Scientist: The target is a DUF4251 domain-containing protein from Rikenellaceae, and the site sets a mixed problem. Greasy and aromatic side chains lie on its strands, but a lysine and several polar groups sit among them, and a polar loop runs along the edge. A binder has to cover the grease without stranding the charge. Ours is a nanobody, numbered straight along its chain.

Target sequence: MKKLFLSILMVSLVATVAAQDYTKKEVRDEKRTERQQAMVQQLTNALKTHNFTFSASQMTPQFMGPQQALNQWNNYVSVYPGYLEVSLPYVSVAQNVTTVPKRIEINTVRFNFWEDMNSGSQWTLVFQTEWGDVKYVFHLNYDINNGMATLTLVPNMGNTVSYTGTIQAN

Starting nanobody: EVQLVESGGGQVETGGSLRLSCQASGSTDDILLVAWFRQRPGKEREFVATIIFALGRPTYGSSVKGRFTISRDNAKSTVYLQMNSLKPEDTAVYYCYAFAVRGDSWGQGTQVTVSS

The predicted pose of the binder on its target:
């Protein structure tokens, strides 16, 4: 009688503690998931309404050049309704003898999107502008699963360069 | 300069498949990317898919992702659009576009018709 009663009590105590731990974890997981969904929705809306900034943290030339870390404060693509601002480093892989690093600096109201794309795991935006007699095609990919953004810059007079970084709503 | 010729359009039933070809000639080494656009009846021209030559990386419009595949055959200077699981909404004139060092080029288009 005592042995069975203590065993039932210990099993009940363990089950109650496990249920409390499960409930607390479940509440934390739900709250984290709700915040994640809200962030994704806010950024999704910023992408759809063309009101966002891509901030570059790395640059990769297309031809096996070394990756370069970037200061995100100075290296970005800002898209507003009706206005595009670009400030990015640009390196020609073919030049490696005493060169001054180039920058691509664009400030324009003349740009257009080929497509705004919404998919389950990835957003892709493709847009084009012309600046200083050069045409540029931008491919911006945002991966919901890892939170990383990739921008690929395709100028019609130079190499393709890729940048990785983050996107924020303006 | 780059010249583009599309082929492979035609009629197909819903759920069927077609493969479009875009053959490039002229200064084909100048090509940086190729894209497919389409114009559905009564609609503006819209993006379908693109491939950046330097990276070999495709990008798809949301209405075709998972159903269409863009690919490249360098030996033939040709870009393909494999279209699977076709729907009546895919009925359009499909245009090939090349973005190149000396400017861009458009093909004349190929008609795709998907019947119910």
């Amino acid at each position: 009688m005592k042995k069975l009663f203590l065993s039932i009590l210990m099993v009940s105590l363990v089950a109650t503690v496990a249920a409390q731990d499960y409930t607390k974890k479940e509440v934390r997981d739900e709250k984290r998931t709700e915040r994640q969904q809200a962030m994704v929705q806010q950024l999704t809306n910023a992408l759809k309404t063309h009101n966002f900034t891509f901030s570059a943290s790395q640059m990769t030339p297309q031809f096996m050049g070394p990756q370069q870390a970037l200061n995100q404060w100075n290296n970005y693509v800002s898209v507003y309704p009706g206005y595009l601002e670009v400030s990015l480093p640009y390196v020609s892989v073919a030049q490696n003898v005493t060169t001054v690093p180039k920058r691509i600096e664009i400030n324009t109201v003349r740009f257009n999107f080929w497509e705004d794309m919404n998919s389950g795991s990835q957003w892709t935006l493709v847009f084009q502008t012309e600046w200083g007699d050069v045409k540029y095609v931008f491919h911006l990919n945002y991966d919901i699963n890892n939170g990383m953004a990739t921008l690929t810059l395709v100028p019609n007079m130079g190499n393709t360069v890729s940048y990785t970084g983050t996107i924020q709503a303006n | 300069e780059v010249q583009l010729v599309e082929s492979g359009g035609g009629q197909v039933e819903t759920g069927g498949s077609l493969r479009l070809s875009c053959q490039a000639s002229g200064s084909t080494d100048d090509i940086l990317l190729v894209a497919w656009f389409r114009q559905r009846p009564g609609k503006e021209r819209e993006f379908v898919a693109t491939i950046i030559f330097a990276l070999g990386r495709p990008t798809y419009g949301s209405s075709v992702k998972g159903r269409f595949t863009i690919s490249r055959d360098n030996a033939k200077s040709t870009v393909y659009l494999q279209m699977n699981s076709l729907k009546p909404e895919d009925t359009a004139v499909y245009y090939c576009y090349a973005f190149a060092v000396r400017g861009d080029s458009w093909g004349q288009g190929t008609q795709v018709t998907v019947s119910s």

Where does the starting design touch?

Colleague: In the model, the binder's Leu33, Phe37, Phe47 and Tyr97 pack around the target's Trp114. Its Ile52 covers target His139, Thr152 and Val154. CDR3 supplies Phe99, which lies over a stretch from target Lys135 to Asn156, and Asp104, which forms a salt bridge with Lys135. Structures and outcomes alike are computed here, whether better, worse or unchanged; nothing is measured.

Scientist: Start in CDR2, with p.Arg57Ile. What happens when a long charged side chain becomes a greasy one?

Colleague: The modelled interface improves, so Ile57 enters the parent sequence. Arg57 hydrogen-bonds to target Thr152, whereas Ile57 has no steady target contact. The contacts therefore don't explain the gain. Perhaps the arginine's charge is poorly matched here, since its one listed partner is an uncharged threonine.

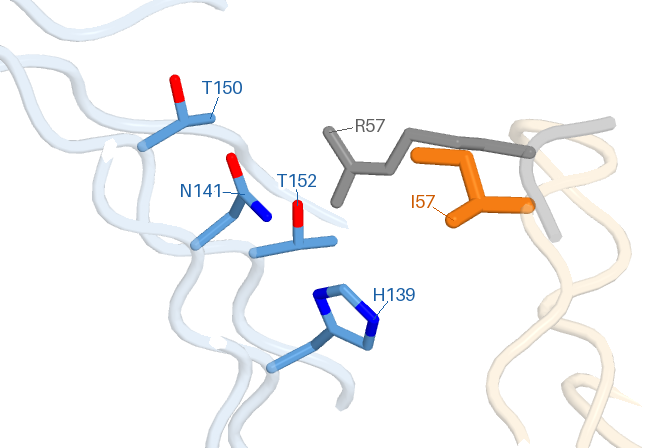
Close-up of p.Arg57Ile, with the old side chain in gray, the new one in orange and the target's His139, Asn141, Thr150 and Thr152 in blue. Only one of the repeated predictions is pictured each time, with dashes for its possible hydrogen bonds; the description keeps to bonds found in a majority of the models.

Scientist: Next is CDR3, where p.Gly103Asp adds a negative charge. Does the candidate respond?

Colleague: Hardly: predicted affinity stays about level, and the parent sequence keeps Gly103. Both residues only graze target Asn156. That side chain is polar but uncharged, so the new aspartate probably finds no charged partner.

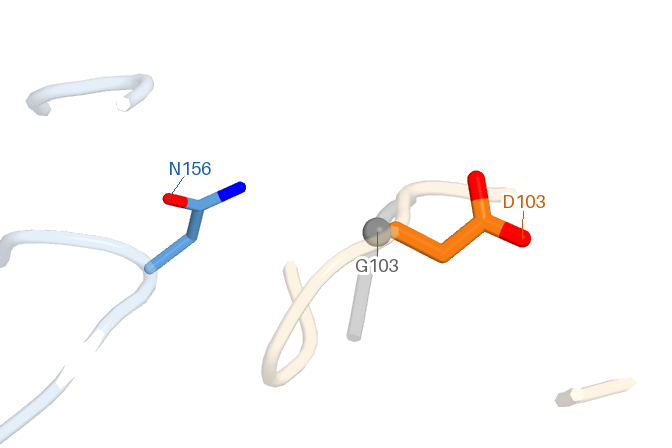
Close-up of p.Gly103Asp beside the target's Asn156.

Scientist: Back to CDR2 for p.Ala54Leu, a larger greasy side chain in place of a small one.

Colleague: This candidate is less likely to bind, by the model, and Ala54 stays. The alanine packs against target Thr160. The leucine leans on target Gln62 and Phe63 instead, and the backbone of the binder's Ser62 picks up a hydrogen bond to target Glu115. Those new contacts don't make up the predicted loss. The likeliest reason is size: leucine may be too big to keep the alanine's place against Thr160.

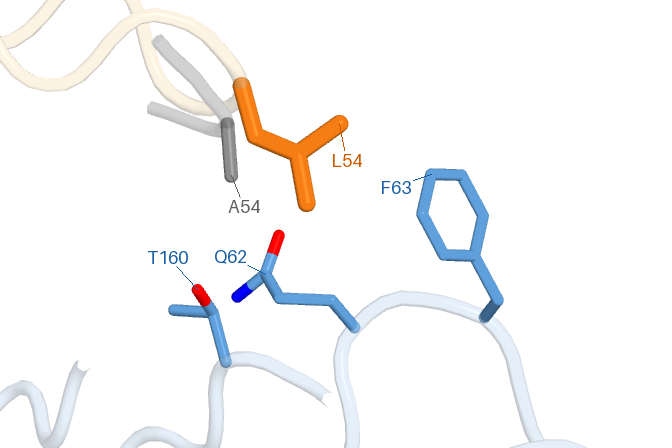
Close-up of p.Ala54Leu with the target's Gln62, Phe63 and Thr160.

Scientist: In CDR1, p.Ala35Phe puts an aromatic ring near a tryptophan. How does that fare?

Colleague: It is predicted to impair binding severely, and Ala35 remains. The alanine lightly touches target Trp114. With phenylalanine, the model can no longer place the binder with confidence, so there are no new contacts to read. A ring is far bulkier than a methyl group, and there may simply be no room for it.

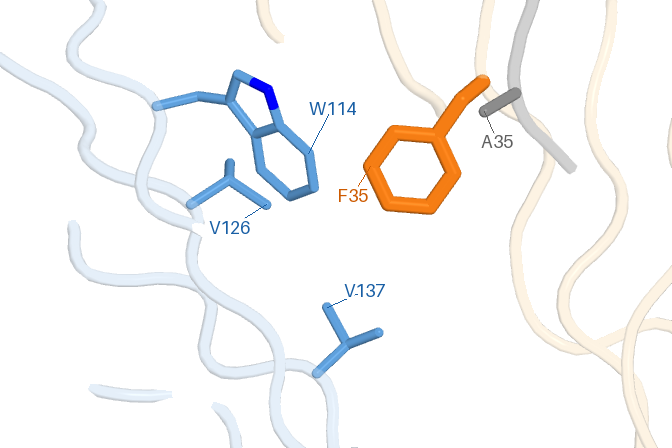
Close-up of p.Ala35Phe with the target's Trp114, Val126 and Val137.

Scientist: p.Val101Asn swaps a greasy CDR3 side chain for a polar one, near a polar loop.

Colleague: The prediction is neutral, so Val101 is kept. Valine brushes target Asn156 and Met157; asparagine brushes those two plus Pro155 and Gly158. The backbone of the binder's Arg102 also gains a hydrogen bond with the backbone of Asn156. Even so, the side chain's own touches remain light, which may be why its polarity matters little.

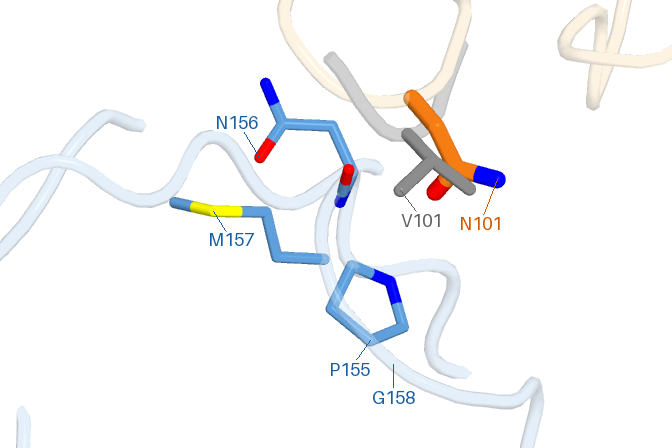
Close-up of p.Val101Asn with the target's Pro155, Asn156, Met157 and Gly158.

Scientist: Now p.Phe99Leu, which trades an aromatic CDR3 side chain for a smaller one.

Colleague: Predicted affinity increases, and Leu99 joins Ile57 in the parent sequence. On paper it gives up a lot: Phe99 packs on target Lys135, Tyr136, Val137, Val154, Pro155 and Asn156, while Leu99 keeps only Lys135 and Asn156. Elsewhere, the binder's Arg102 gains a backbone-to-backbone hydrogen bond with Asn156, and its Asp104 now packs on Lys135. The smaller side chain may let the rest of the loop sit better.

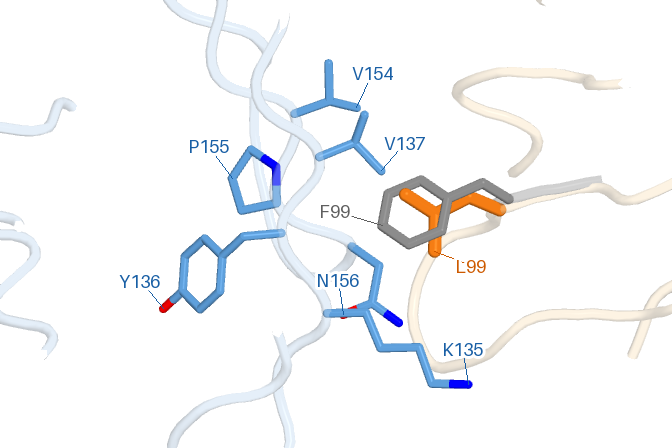
Close-up of p.Phe99Leu with the target's Lys135, Tyr136, Val137, Val154, Pro155 and Asn156.

Scientist: In CDR1, p.Leu32Lys replaces grease with a positive charge.

Colleague: This candidate is more likely to bind, by the model, and Lys32 is carried forward. Leu32 packs on target Val154 and Asn156. Lys32 lets go of Val154 but still packs on Asn156, and its side chain hydrogen-bonds to the backbone of Gly158. The backbones of the binder's Ala100 and Val101 now hydrogen-bond to Asn156, replacing the bond from Arg102. A plausible reading is that lysine suits this polar loop because it can both pack and hydrogen-bond.

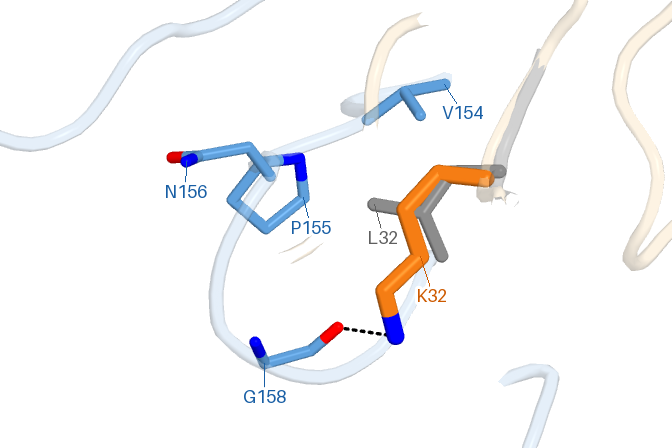
Close-up of p.Leu32Lys with the target's Val154, Pro155, Asn156 and Gly158.

Scientist: Position 101 again, on the new parent sequence: p.Val101Thr, similar in size but with a hydroxyl.

Colleague: No real change in predicted affinity, so valine stays. The contact at this position is a hydrogen bond from the binder's backbone to target Asn156, and threonine keeps it. Since the side chain isn't making that bond, swapping it probably matters little.

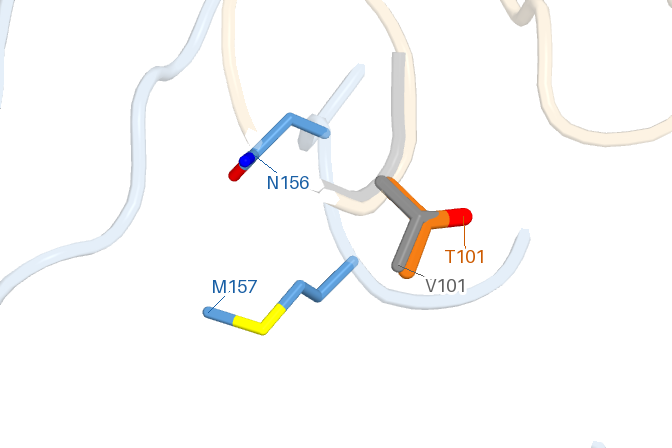
Close-up of p.Val101Thr with the target's Asn156 and Met157.

Scientist: p.Arg102Gly, next door, removes a whole charged side chain.

Colleague: The modelled interface neither improves nor deteriorates to speak of, and Arg102 stays. The arginine only skims target Asn156, and glycine makes no steady contact. So little is lost, presumably, because the side chain does little at the interface.

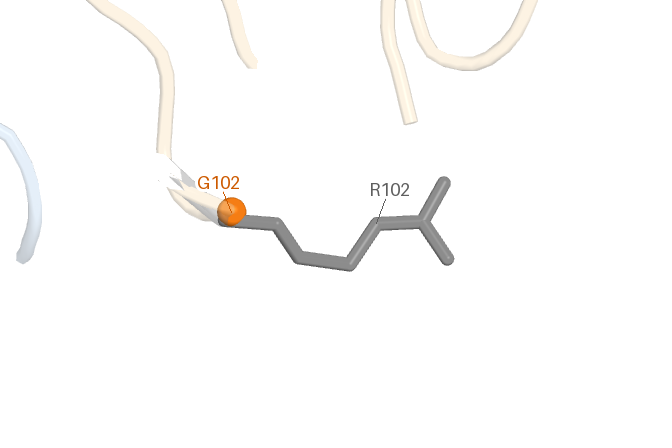
Close-up of p.Arg102Gly, where no target residue is close enough to be drawn.

Scientist: p.Ala100Ile adds greasy bulk to the same loop.

Colleague: It comes out about even with the parent sequence, which keeps Ala100. The backbone hydrogen bond to target Asn156 survives, and the binder's Leu99 additionally packs on target Val154. The isoleucine side chain has no listed contact of its own, which fits a flat result.

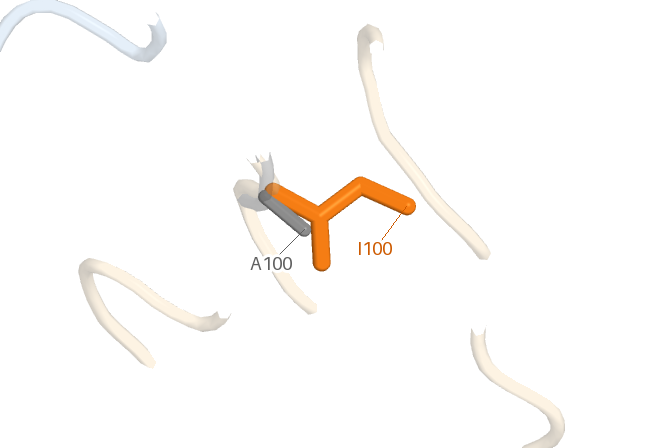
Close-up of p.Ala100Ile, where no target residue is close enough to be drawn.

Scientist: p.Asp104Thr keeps a polar side chain in CDR3 but drops the negative charge.

Colleague: The modelled interface deteriorates badly, and Asp104 stays. Aspartate both packs on target Lys135 and forms a salt bridge with it. Threonine still packs there, but it carries no charge to pair with the lysine, and that missing pairing is the probable cause.

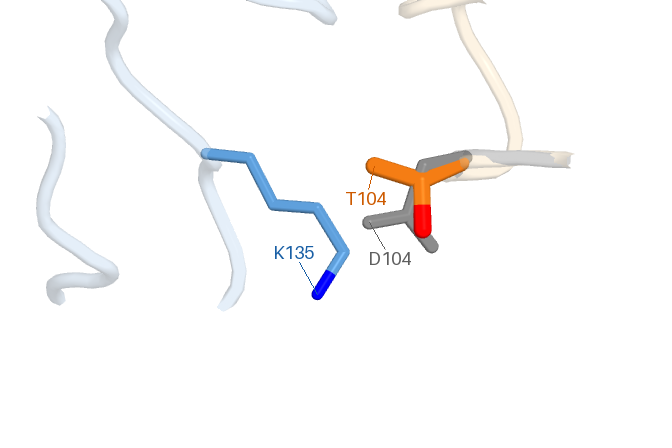
Close-up of p.Asp104Thr with the target's Lys135.

Scientist: In CDR2, p.Leu55Thr makes a greasy side chain smaller and more polar.

Colleague: Predicted affinity holds steady, and Leu55 is retained. Leucine packs on target Gln62, Thr152 and Thr160, while threonine keeps only Gln62. Losing two contacts might be expected to hurt, and the contacts don't say why it doesn't. Perhaps a polar side chain is acceptable because these neighbors are polar themselves.

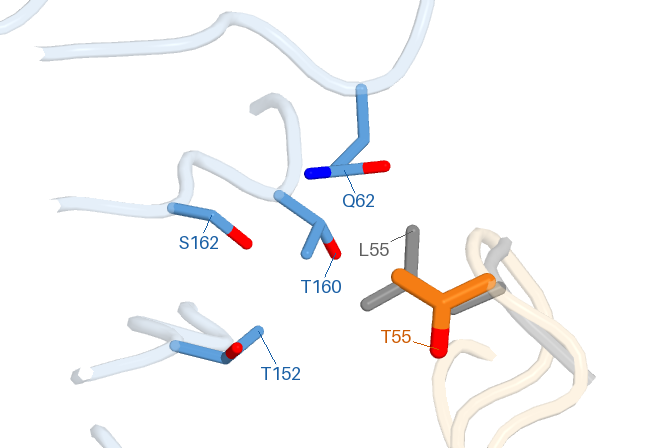
Close-up of p.Leu55Thr with the target's Gln62, Thr152, Thr160 and Ser162.

Scientist: p.Phe53Tyr, also in CDR2, adds just a hydroxyl to the ring.

Colleague: The substitution is neutral by prediction, and Phe53 remains. Neither ring has a steady contact with the target, so the added hydroxyl probably has nothing there to work with.

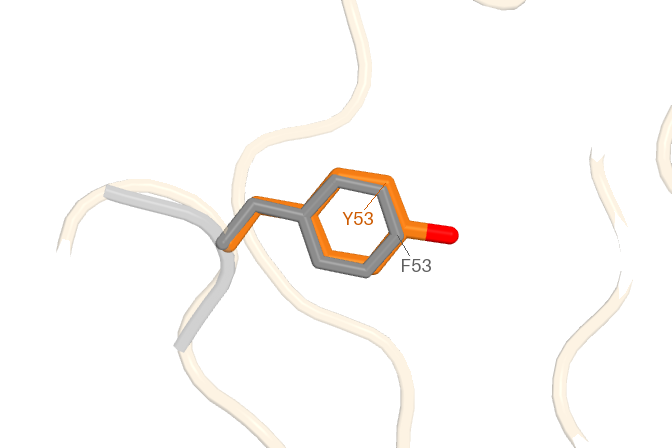
Close-up of p.Phe53Tyr, where no target residue is close enough to be drawn.

Scientist: Return to position 99. p.Leu99Met offers a longer, more flexible greasy side chain.

Colleague: It ranks level with the parent sequence in the predictions, so leucine stays. Methionine keeps target Lys135 and Asn156 and adds Val137 and Val154, but the binder's Lys65 stops packing on target Met117. That loss may offset the gain, though the contacts can't settle it.

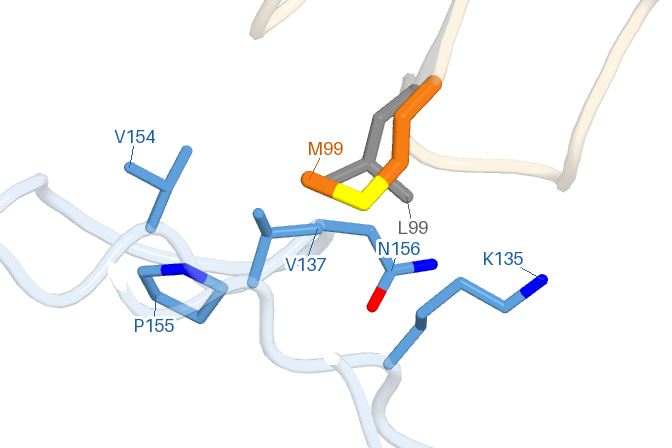
Close-up of p.Leu99Met with the target's Lys135, Val137, Val154, Pro155 and Asn156.

Scientist: And p.Leu99Gly, with no side chain at all?

Colleague: It is predicted to impair binding heavily, and Leu99 is kept. Leucine's packing on target Lys135 and Asn156 disappears, and glycine makes no steady contact. With no side chain, it has nothing to cover that surface, which likely explains the drop.

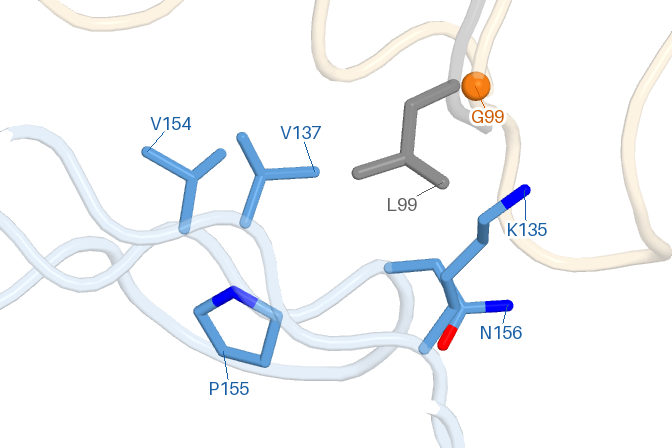
Close-up of p.Leu99Gly with the target's Lys135, Val137, Val154, Pro155 and Asn156.

Scientist: Position 101 once more: p.Val101Tyr, now with a large aromatic side chain.

Colleague: Predicted affinity is essentially unchanged, and Val101 stays. The backbone hydrogen bond to target Asn156 persists, and the tyrosine also packs on target Met157. That extra packing seems to add little, perhaps because the backbone already makes the main contact here.

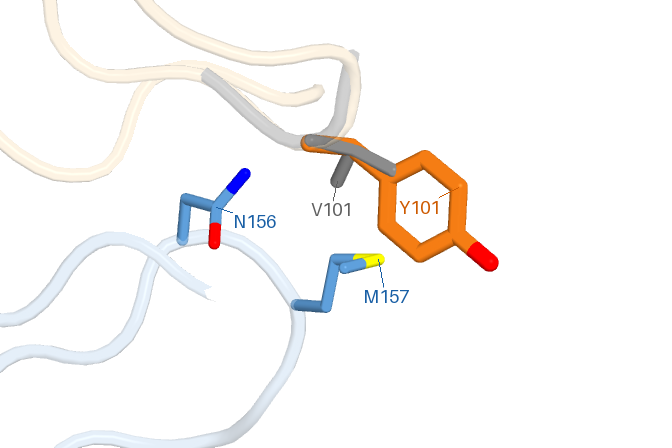
Close-up of p.Val101Tyr with the target's Asn156 and Met157.

Scientist: So which design ends up on top?

Colleague: The parent sequence as it now stands, with p.Arg57Ile, p.Phe99Leu and p.Leu32Lys. It is predicted to be far better than the start, and its modelled interface is confident.

Final nanobody: EVQLVESGGGQVETGGSLRLSCQASGSTDDIKLVAWFRQRPGKEREFVATIIFALGIPTYGSSVKGRFTISRDNAKSTVYLQMNSLKPEDTAVYYCYALAVRGDSWGQGTQVTVSS

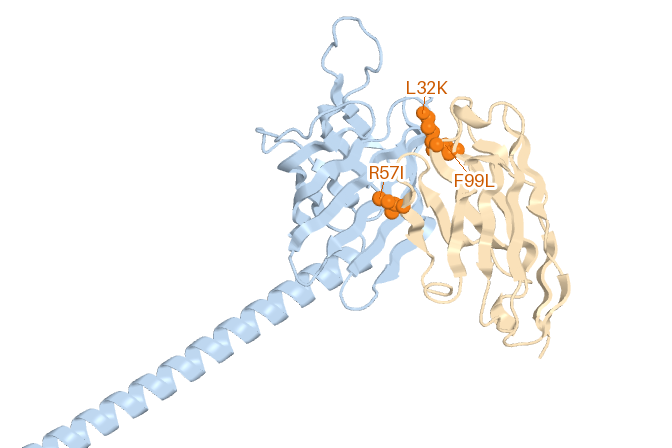
The whole final complex, with the target in pale blue, the binder in pale orange and the side chains that differ from the start as orange spheres.

Scientist: What does this target want from a binder, then?

Colleague: The predictions favor a negative charge at binder position 104, facing target Lys135; threonine packs there too, yet fares far worse. Position 99 wants a mid-sized greasy side chain: leucine beats phenylalanine, methionine matches leucine, and glycine should be avoided. At 32, lysine is favored over leucine, beside target Asn156 and Gly158. At 57, isoleucine is favored over arginine, for reasons the contacts leave open.

Keep positions 35 and 54 small, since the one larger side chain tried at each is predicted to hurt. Positions 53, 55, 100, 101, 102 and 103 tolerate the changes tried, so they offer freedom rather than obvious gains. At 100 and 101, the backbone makes the hydrogen bonds to Asn156.

The greasy cluster on target Trp114, made by binder Leu33, Phe37, Phe47 and Tyr97, looks central in the model, as does Ile52 over His139, Thr152 and Val154. No substitution tests those positions, so keeping them is a cautious choice. Above all, a contact count is a poor guide here: two of the favored substitutions give up contacts at their own position without gaining new ones there.